The target is a DUF2240 family protein from Methanosarcinales. Its binding site is largely helical, with hydrophobic side chains lying among charged and polar ones.

Target sequence: MNDLIYTVVQPFKIKGERSIKTKEFILSLVLDLKWFKPAEAKTVLSTAVNNGLLQQEGDFVTVNFDLTQVNPPFDFKPTTGIITTAEESLFEKIIERIIVNTGEDKRKVIAAINQNQKKLSRLVDINVSALIIAMENDVDVSDLINAAYHELEM

Starting minibinder, 89 residues: MSEKRKERIEKIMEDLKEIIEKFEEEYPETLTKSQRNFIFLGVLLAIRYGGKDFEEGVEELLEEIAKEKDPEKFMKKVEKVAKKVMEEQ

Modelled complex:
């Protein structure tokens, strides 16, 4: 949580504003700070919105906290954990739903997902492979398919 | 859920894989990873909302995708057919 707050506050402190364009937020993380690739910056944005730190309205992103109360260390740099945690959340949701609906062991579910991704020549990411496995097992994942689409919309 | 349903979905995924690989062989580096993911997700939606007769609608989708030479048209066709299947349910 502290790493995420320190990460998302920087674009706003650079601009000196509590609300900036979504494009400016992304470009600040990618070009100004050089912390993330574009896809990673989009994940940071969605994670921050889901955690209530930011609010996205139209083309603008606004902080939901007092900028003056958040002062990152001078040498702050985000860890890779910010990105990994968000991706694991969707993946873990898919796995949990498969386990609950099939009664299969978690290790076997993960193995099946990895085997499926390999069978598909890794054309798809791991989350899409997991959704395919869920569908093959007649598990309703319509909401999680929508979540995967949202992660790809940019 | 039946073994037949699982096998039918597996066949569809393998067919879709082959369609994409054939397209990328002819037009290298024209599909992004995101576009490939969207195509697979769209086919999953066609399966989910196709009901008991999902195979017929999905087979038509795959045939139309296989004819398409333009990756943007791939995406549009997948979205259009999935949307149509949802409206007919």
């Amino acid at each position: 949580m502290n790493d995420l707050i320190y990460t998302v506050v920087q674009p706003f402190k650079i601009k000196g504003e509590r609300s900036i364009k979504t494009k400016e937020f992304i470009l600040s993380l990618v070009l100004d700070l050089k912390w993330f690739k574009p896809a990673e910056a989009k994940t940071v944005l969605s994670t921050a919105v889901n955690n209530g730190l930011l609010q996205q309205e139209g083309d603008f992103v606004t902080v939901n906290f007092d900028l003056t109360q958040v002062n990152p260390p001078f040498d702050f740099k985000p860890t890779t954990g910010i990105i990994t945690t968000a991706e694991e959340s969707l993946f873990e949701k898919i796995i949990e739903r498969i386990i609950v609906n099939t009664g299969e062991d978690k290790r076997k579910v993960i193995a099946a997902i990895n085997q499926n991704q390999k069978k598909l020549s890794r054309l798809v990411d791991i989350n899409v492979s997991a959704l395919i496995i869920a569908m093959e097992n007649d598990v309703d994942v319509s909401d999680l398919i929508n979540a995967a689409y949202h992660e790809l919309e940019m | 859920m039946s073994e037949k349903r699982k096998e039918r979905i597996e066949k569809i995924m393998e067919d879709l894989k082959e369609i994409i690989e054939k397209f990328e062989e002819e037009y290298p580096e024209t599909l992004t990873k995101s576009q490939r993911n969207f195509i697979f997700l769209g086919v999953l939606l066609a399966i989910r909302y196709g009901g008991k007769d999902f195979e017929e609608g999905v087979e038509e989708l795959l045939e139309e995708i296989a004819k398409e030479k333009d990756p943007e048209k791939f995406m549009k066709k997948v979205e259009k057919v999935a949307k149509k299947v949802m409206e007919e349910q």

The binder meets the site with its first two helices. Below, residues numbered from 119 upward are the target's, and lower numbers are the binder's. Each variant is built on, and compared with, the best design so far, called the template. Every structure, and every gain, loss or neutral effect, is a computational estimate rather than a measurement.

## Variant 1: positions 37 and 48

Serine in place of Asn37, with phenylalanine in place of Arg48, is disfavored by the calculation. Serine keeps asparagine's hydrogen bond to the target's Asp125 backbone but loses its side-chain bond and its packing against Val128 and Leu152. Phenylalanine still touches Met135, but cannot reproduce arginine's salt bridge to Asp140 or hydrogen bond to Ser142.

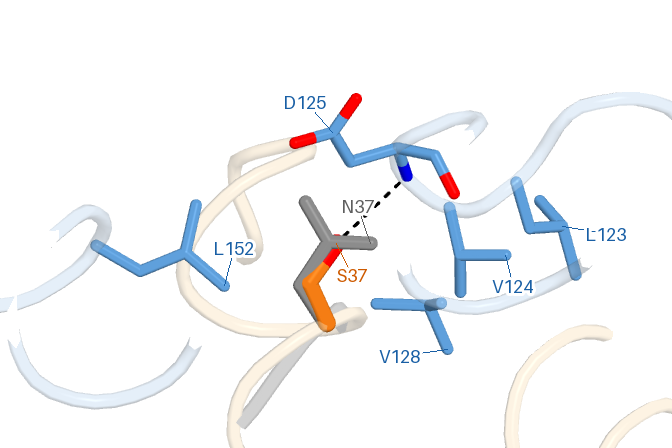
Serine in place of Asn37 near Asp125, Val128 and Leu152, with the old side chain gray, the new one orange and target residues blue. Here and below, any dashes link polar atoms that lie close in one sampled model; the description keeps to bonds found in a majority of the models.

## Variant 2: positions 1 and 34

Arginine in place of Met1 and tryptophan in place of Ser34 are predicted to be very harmful. Position 1 makes no lasting target contact either way. Where serine only grazes the target's Leu152, tryptophan packs against it and bonds to its backbone. Although Lys33 leaves Asp125, the contacts hardly explain so large a decline.

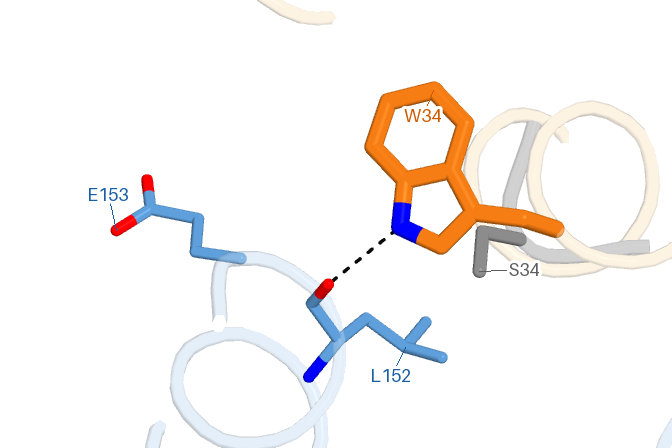
Tryptophan in place of Ser34, with Leu152 and Glu153.

## Variant 3: positions 41 and 48

The calculation disfavors methionine in place of Leu41 combined with glycine in place of Arg48. Methionine retains leucine's contacts with the target's Val128, Ala148 and Tyr149 and adds Leu152. Glycine gives up arginine's polar bonds and most of its contact with Met135, and its flexibility may also weaken the helix.

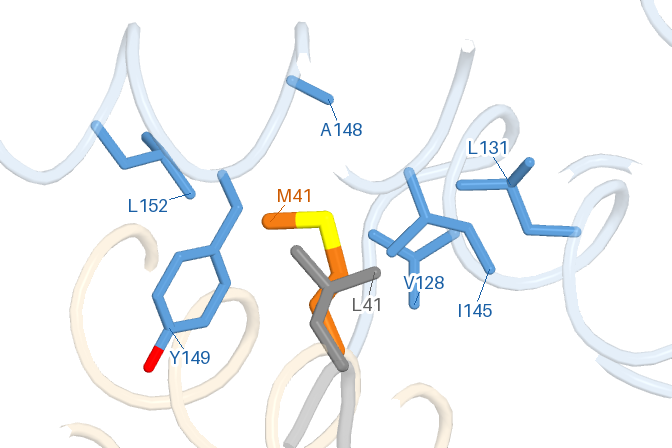
Methionine in place of Leu41, among Val128, Ala148, Tyr149 and Leu152.

## Variant 4: positions 21 and 48

With aspartate in place of Glu21 and glutamine in place of Arg48, the predicted effect is harmful. The shorter aspartate loses the hydrogen bond to the target's Ser121. Glutamine rests against Met135 and Ser142 without arginine's polar bonds, and Asn37 loses its bond to the Asp125 side chain. These losses may add up.

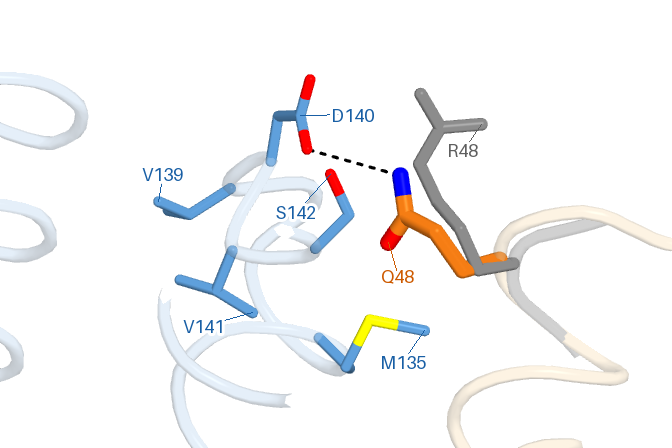
Glutamine in place of Arg48, with Met135, Asp140 and Ser142.

## Variant 5: positions 1 and 10

Serine in place of Met1, alongside tyrosine in place of Glu10, is disfavored. Position 1 stays off the interface. Tyrosine removes a like-charge approach to the target's Glu136 and packs against Lys119 instead. That looks like relief, so the contacts offer no clear explanation.

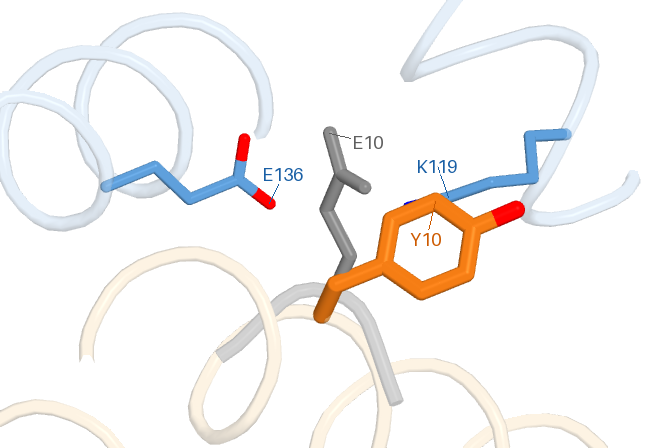
Tyrosine in place of Glu10, with Lys119 and Glu136.

## Variant 6: positions 17 and 45

Glutamate in place of Lys17 and methionine in place of Leu45 together are predicted to be harmful. Glutamate keeps lysine's packing against the target's Leu120 and Leu123 and adds a hydrogen bond to Ser121. Methionine holds Ile145 but loses Tyr149, while Arg36 loses its bond to the Leu123 backbone. The new bond apparently does not compensate.

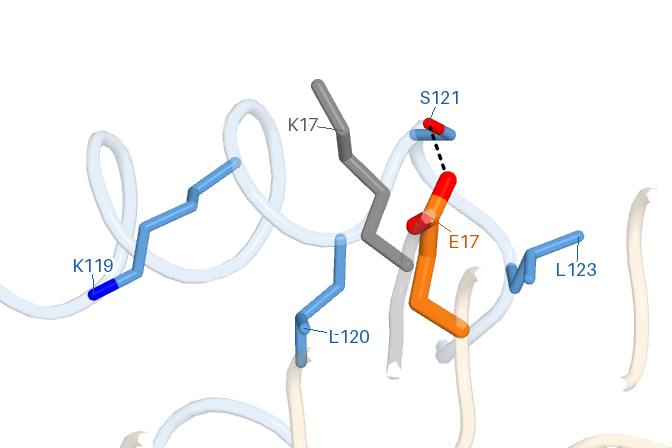
Glutamate in place of Lys17, with Leu120, Ser121 and Leu123.

## Variant 7: positions 36 and 48

Pairing phenylalanine in place of Arg36 with glutamine in place of Arg48 is disfavored by the calculation. Phenylalanine still packs against the target's Leu123, but its ring cannot donate a hydrogen bond to that backbone. Glutamine again lacks the bonds to Asp140 and Ser142. Either substitution could be responsible.

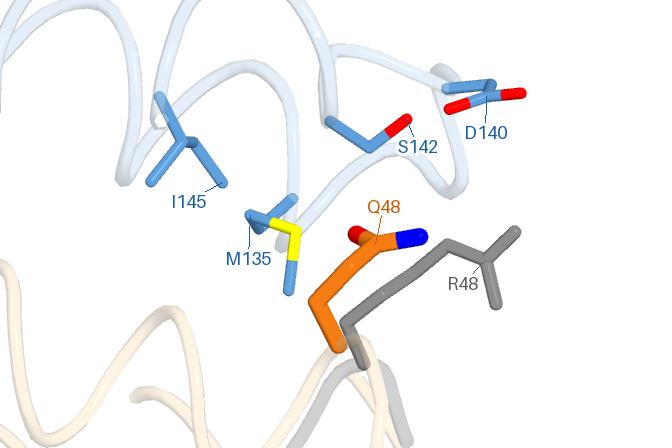
Glutamine in place of Arg48, near Met135, Asp140, Ser142 and Ile145.

## Variant 8: positions 5 and 37

The calculation strongly disfavors leucine in place of Arg5 with tryptophan in place of Asn37. The complex is too uncertain for new contacts to be read. Leucine cannot form arginine's salt bridge to the target's Asp138, and tryptophan may be too bulky for the space between Asp125, Val128 and Leu152.

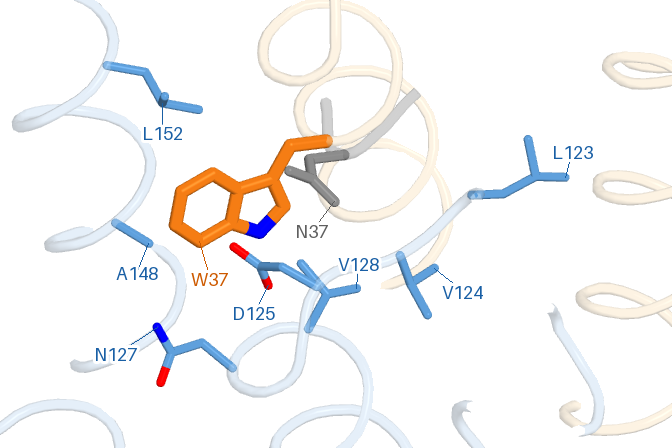
Tryptophan in place of Asn37, with Asp125, Val128 and Leu152.

## Variant 9: positions 36 and 48

Glutamine in place of Arg36, plus alanine in place of Arg48, is predicted to be harmless, leaving the design about level. Glutamine only brushes the target's Leu123, and alanine touches just Met135. Both arginines' polar bonds disappear, perhaps offset by new packing of Phe40 against Leu123, Leu41 against Leu152 and Leu44 against Ile145. Those bonds thus seem dispensable and cannot fully explain the earlier declines.

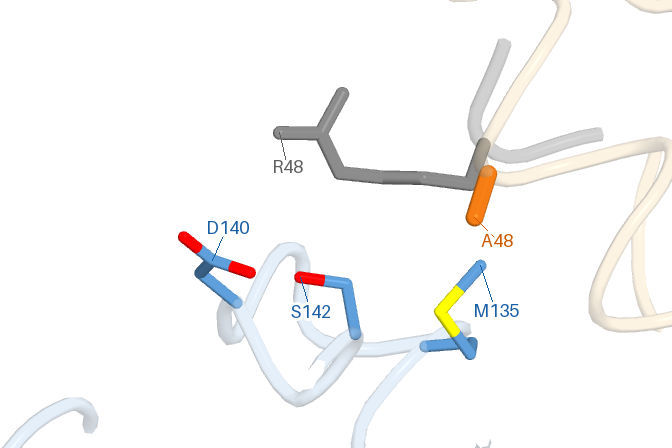
Alanine in place of Arg48, with Met135, Asp140 and Ser142.

## Variant 10: positions 37 and 48

Threonine in place of Asn37, with phenylalanine in place of Arg48, is strongly disfavored. Threonine touches only the target's Leu152 and makes no bond to Asp125, while Arg36 leaves Leu123. Phenylalanine sits as in variant 1, which differs only in having serine at 37. Threonine therefore seems the poorer fit, perhaps because its branched side chain disturbs the backbone bond.

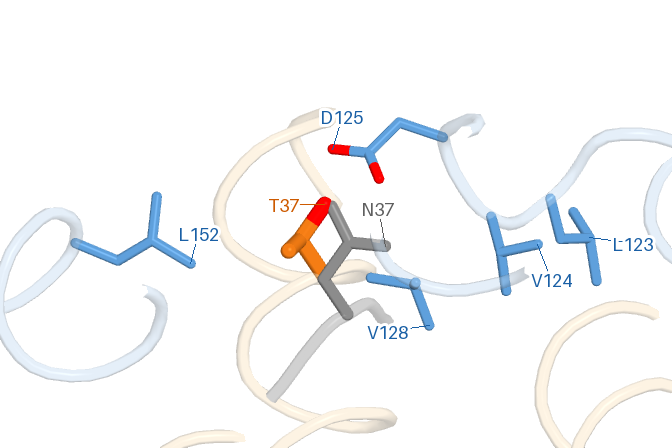
Threonine in place of Asn37, with Leu123, Asp125 and Leu152.

## Variant 11: positions 1 and 47

The prediction for serine in place of Met1 and valine in place of Ile47 is harmful. Valine, one carbon shorter, no longer reaches the target's Met135. That is a plausible cause, although an indirect effect of the noncontacting serine cannot be excluded.

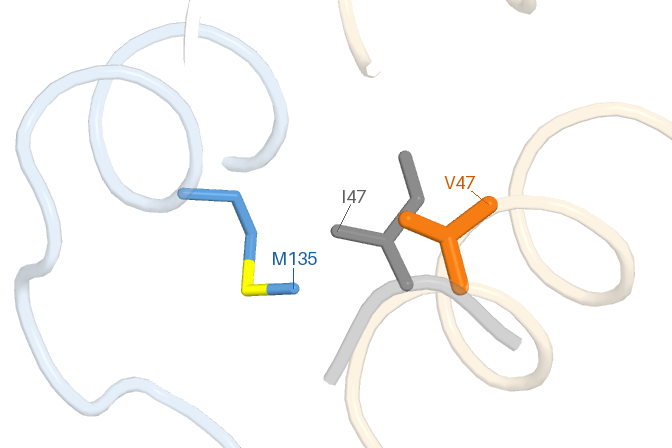
Valine in place of Ile47, with Met135.

## Variant 12: positions 42 and 48

Leucine in place of Gly42, with histidine in place of Arg48, is favored by the calculation. Glycine's backbone bond to the target's Tyr149 disappears, and leucine makes no steady contact, though it may stabilize the helix. Histidine packs only against Ser142. Elsewhere, Arg36 loses its backbone bond, but Arg5 bonds to the Met135 backbone and Glu10 forms a salt bridge with Lys119. Credit cannot be divided between the substitutions, and both enter the template.

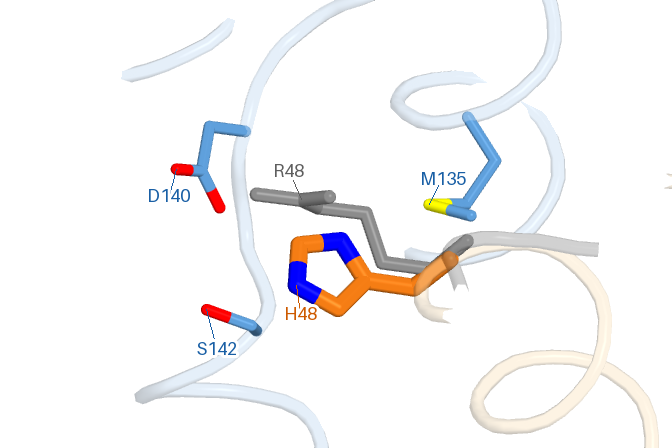
Histidine in place of Arg48, with Met135, Asp140 and Ser142.

## Variant 13: positions 59 and 62

On the new template, lysine in place of Glu59 and arginine in place of Leu62 are predicted to be harmful. Both lie in the binder's third helix, without steady target contact before or after. Leu41 trades Ile145 for Leu152, which explains little; the added positive charge may unsettle the binder itself.

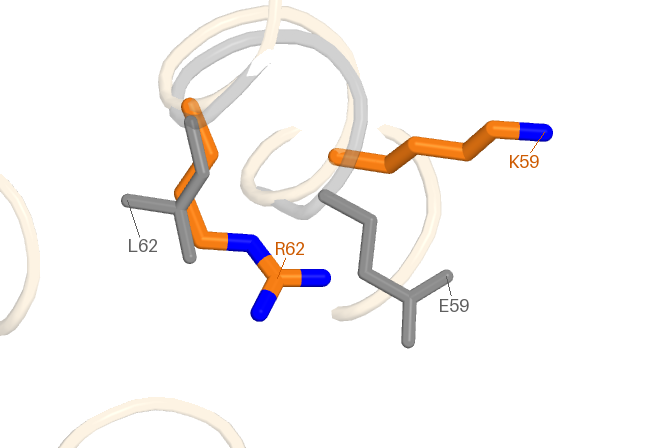
Lysine in place of Glu59 and arginine in place of Leu62, with no target residue close enough to draw.

## Variant 14: positions 38 and 42

The calculation disfavors lysine in place of Phe38 together with phenylalanine in place of Leu42. Lysine extends contact from the target's Tyr149 to Leu152 and Glu153, and the new phenylalanine also reaches Tyr149. However, Glu10 loses its salt bridge and Arg5 its packing against Asp138, suggesting a cost to the first helix's fit.

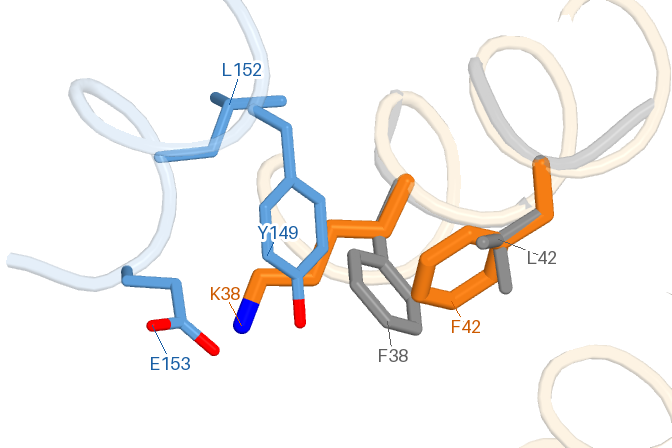
Lysine in place of Phe38 and phenylalanine in place of Leu42, with Tyr149, Leu152 and Glu153.

## Variant 15: positions 37 and 38

Serine in place of Asn37, joined by lysine in place of Phe38, is predicted to be helpful. Serine sheds packing against the target's Val124 and Val128 but preserves the Asp125 backbone bond and the Leu152 contact. Lysine again spans Tyr149, Leu152 and Glu153, where its charge may suit the glutamate. Each substitution appeared earlier in a disfavored pair, so context seems to matter. Both are carried forward.

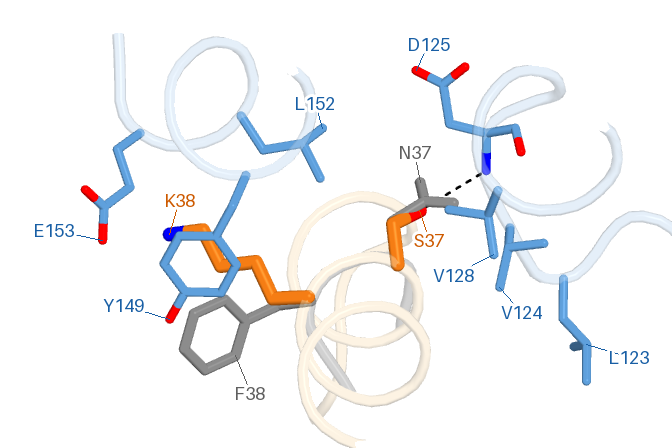
Serine in place of Asn37 and lysine in place of Phe38, with Asp125, Tyr149, Leu152 and Glu153.

## Variant 16: positions 55 and 62

Proline in place of Glu55, with arginine in place of Leu62, is disfavored. Neither position engages the target before or after, and only the packing of Arg5 against Asp138 is lost. Proline may strain the third helix, or losing Leu62, as in variant 13, may weaken the fold.

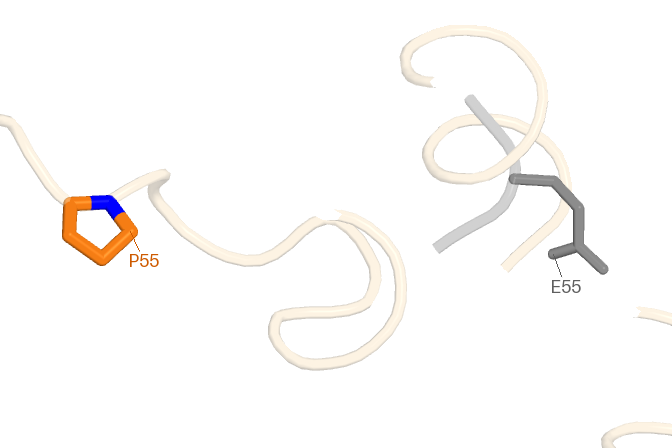
Proline in place of Glu55, with the old binder laid onto the new pose and no target residue close enough to draw.

## What the target wants

Variant 15 is the best design overall, carrying Ser37, Lys38, Leu42 and His48. The calculation favors it strongly over the start and models its interface with confidence.

Final sequence: MSEKRKERIEKIMEDLKEIIEKFEEEYPETLTKSQRSKIFLLVLLAIHYGGKDFEEGVEELLEEIAKEKDPEKFMKKVEKVAKKVMEEQ

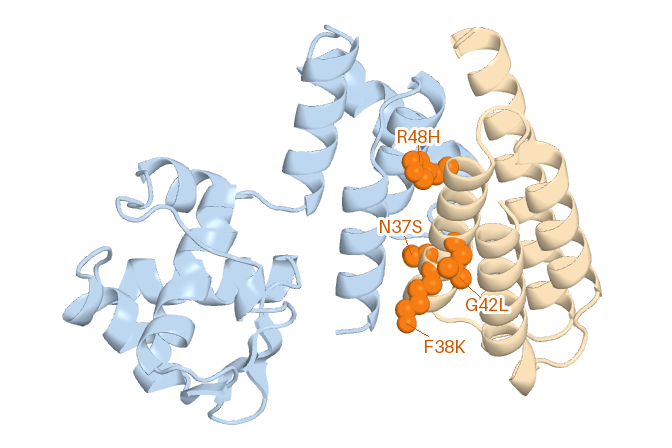
The final complex, with the target pale blue, the binder pale orange and side chains that differ from the start as orange spheres.

The predictions favor a hydrophobic face on the binder's second helix. Phe40, Leu41, Leu44, Leu45 and Ile47 cover the target's Leu120, Val128, Ile132, Met135, Ile145 and Tyr149, with Leu42 also reaching Tyr149 in the final model. Ile9 and Met13 add packing from the first helix.

Around this core, the favored design places Arg5 against Asp138, Glu10 against Lys119, Lys38 beside Glu153 and His48 against Ser142, with no need for a salt bridge at 48. Position 37 appears to need a small, polar side chain that can bond to the Asp125 backbone.

Since substitutions came in pairs, most cautions are tentative. The predictions argue against threonine or tryptophan at 37, tryptophan at 34, shortening Ile47, and proline or extra positive charge in the third helix.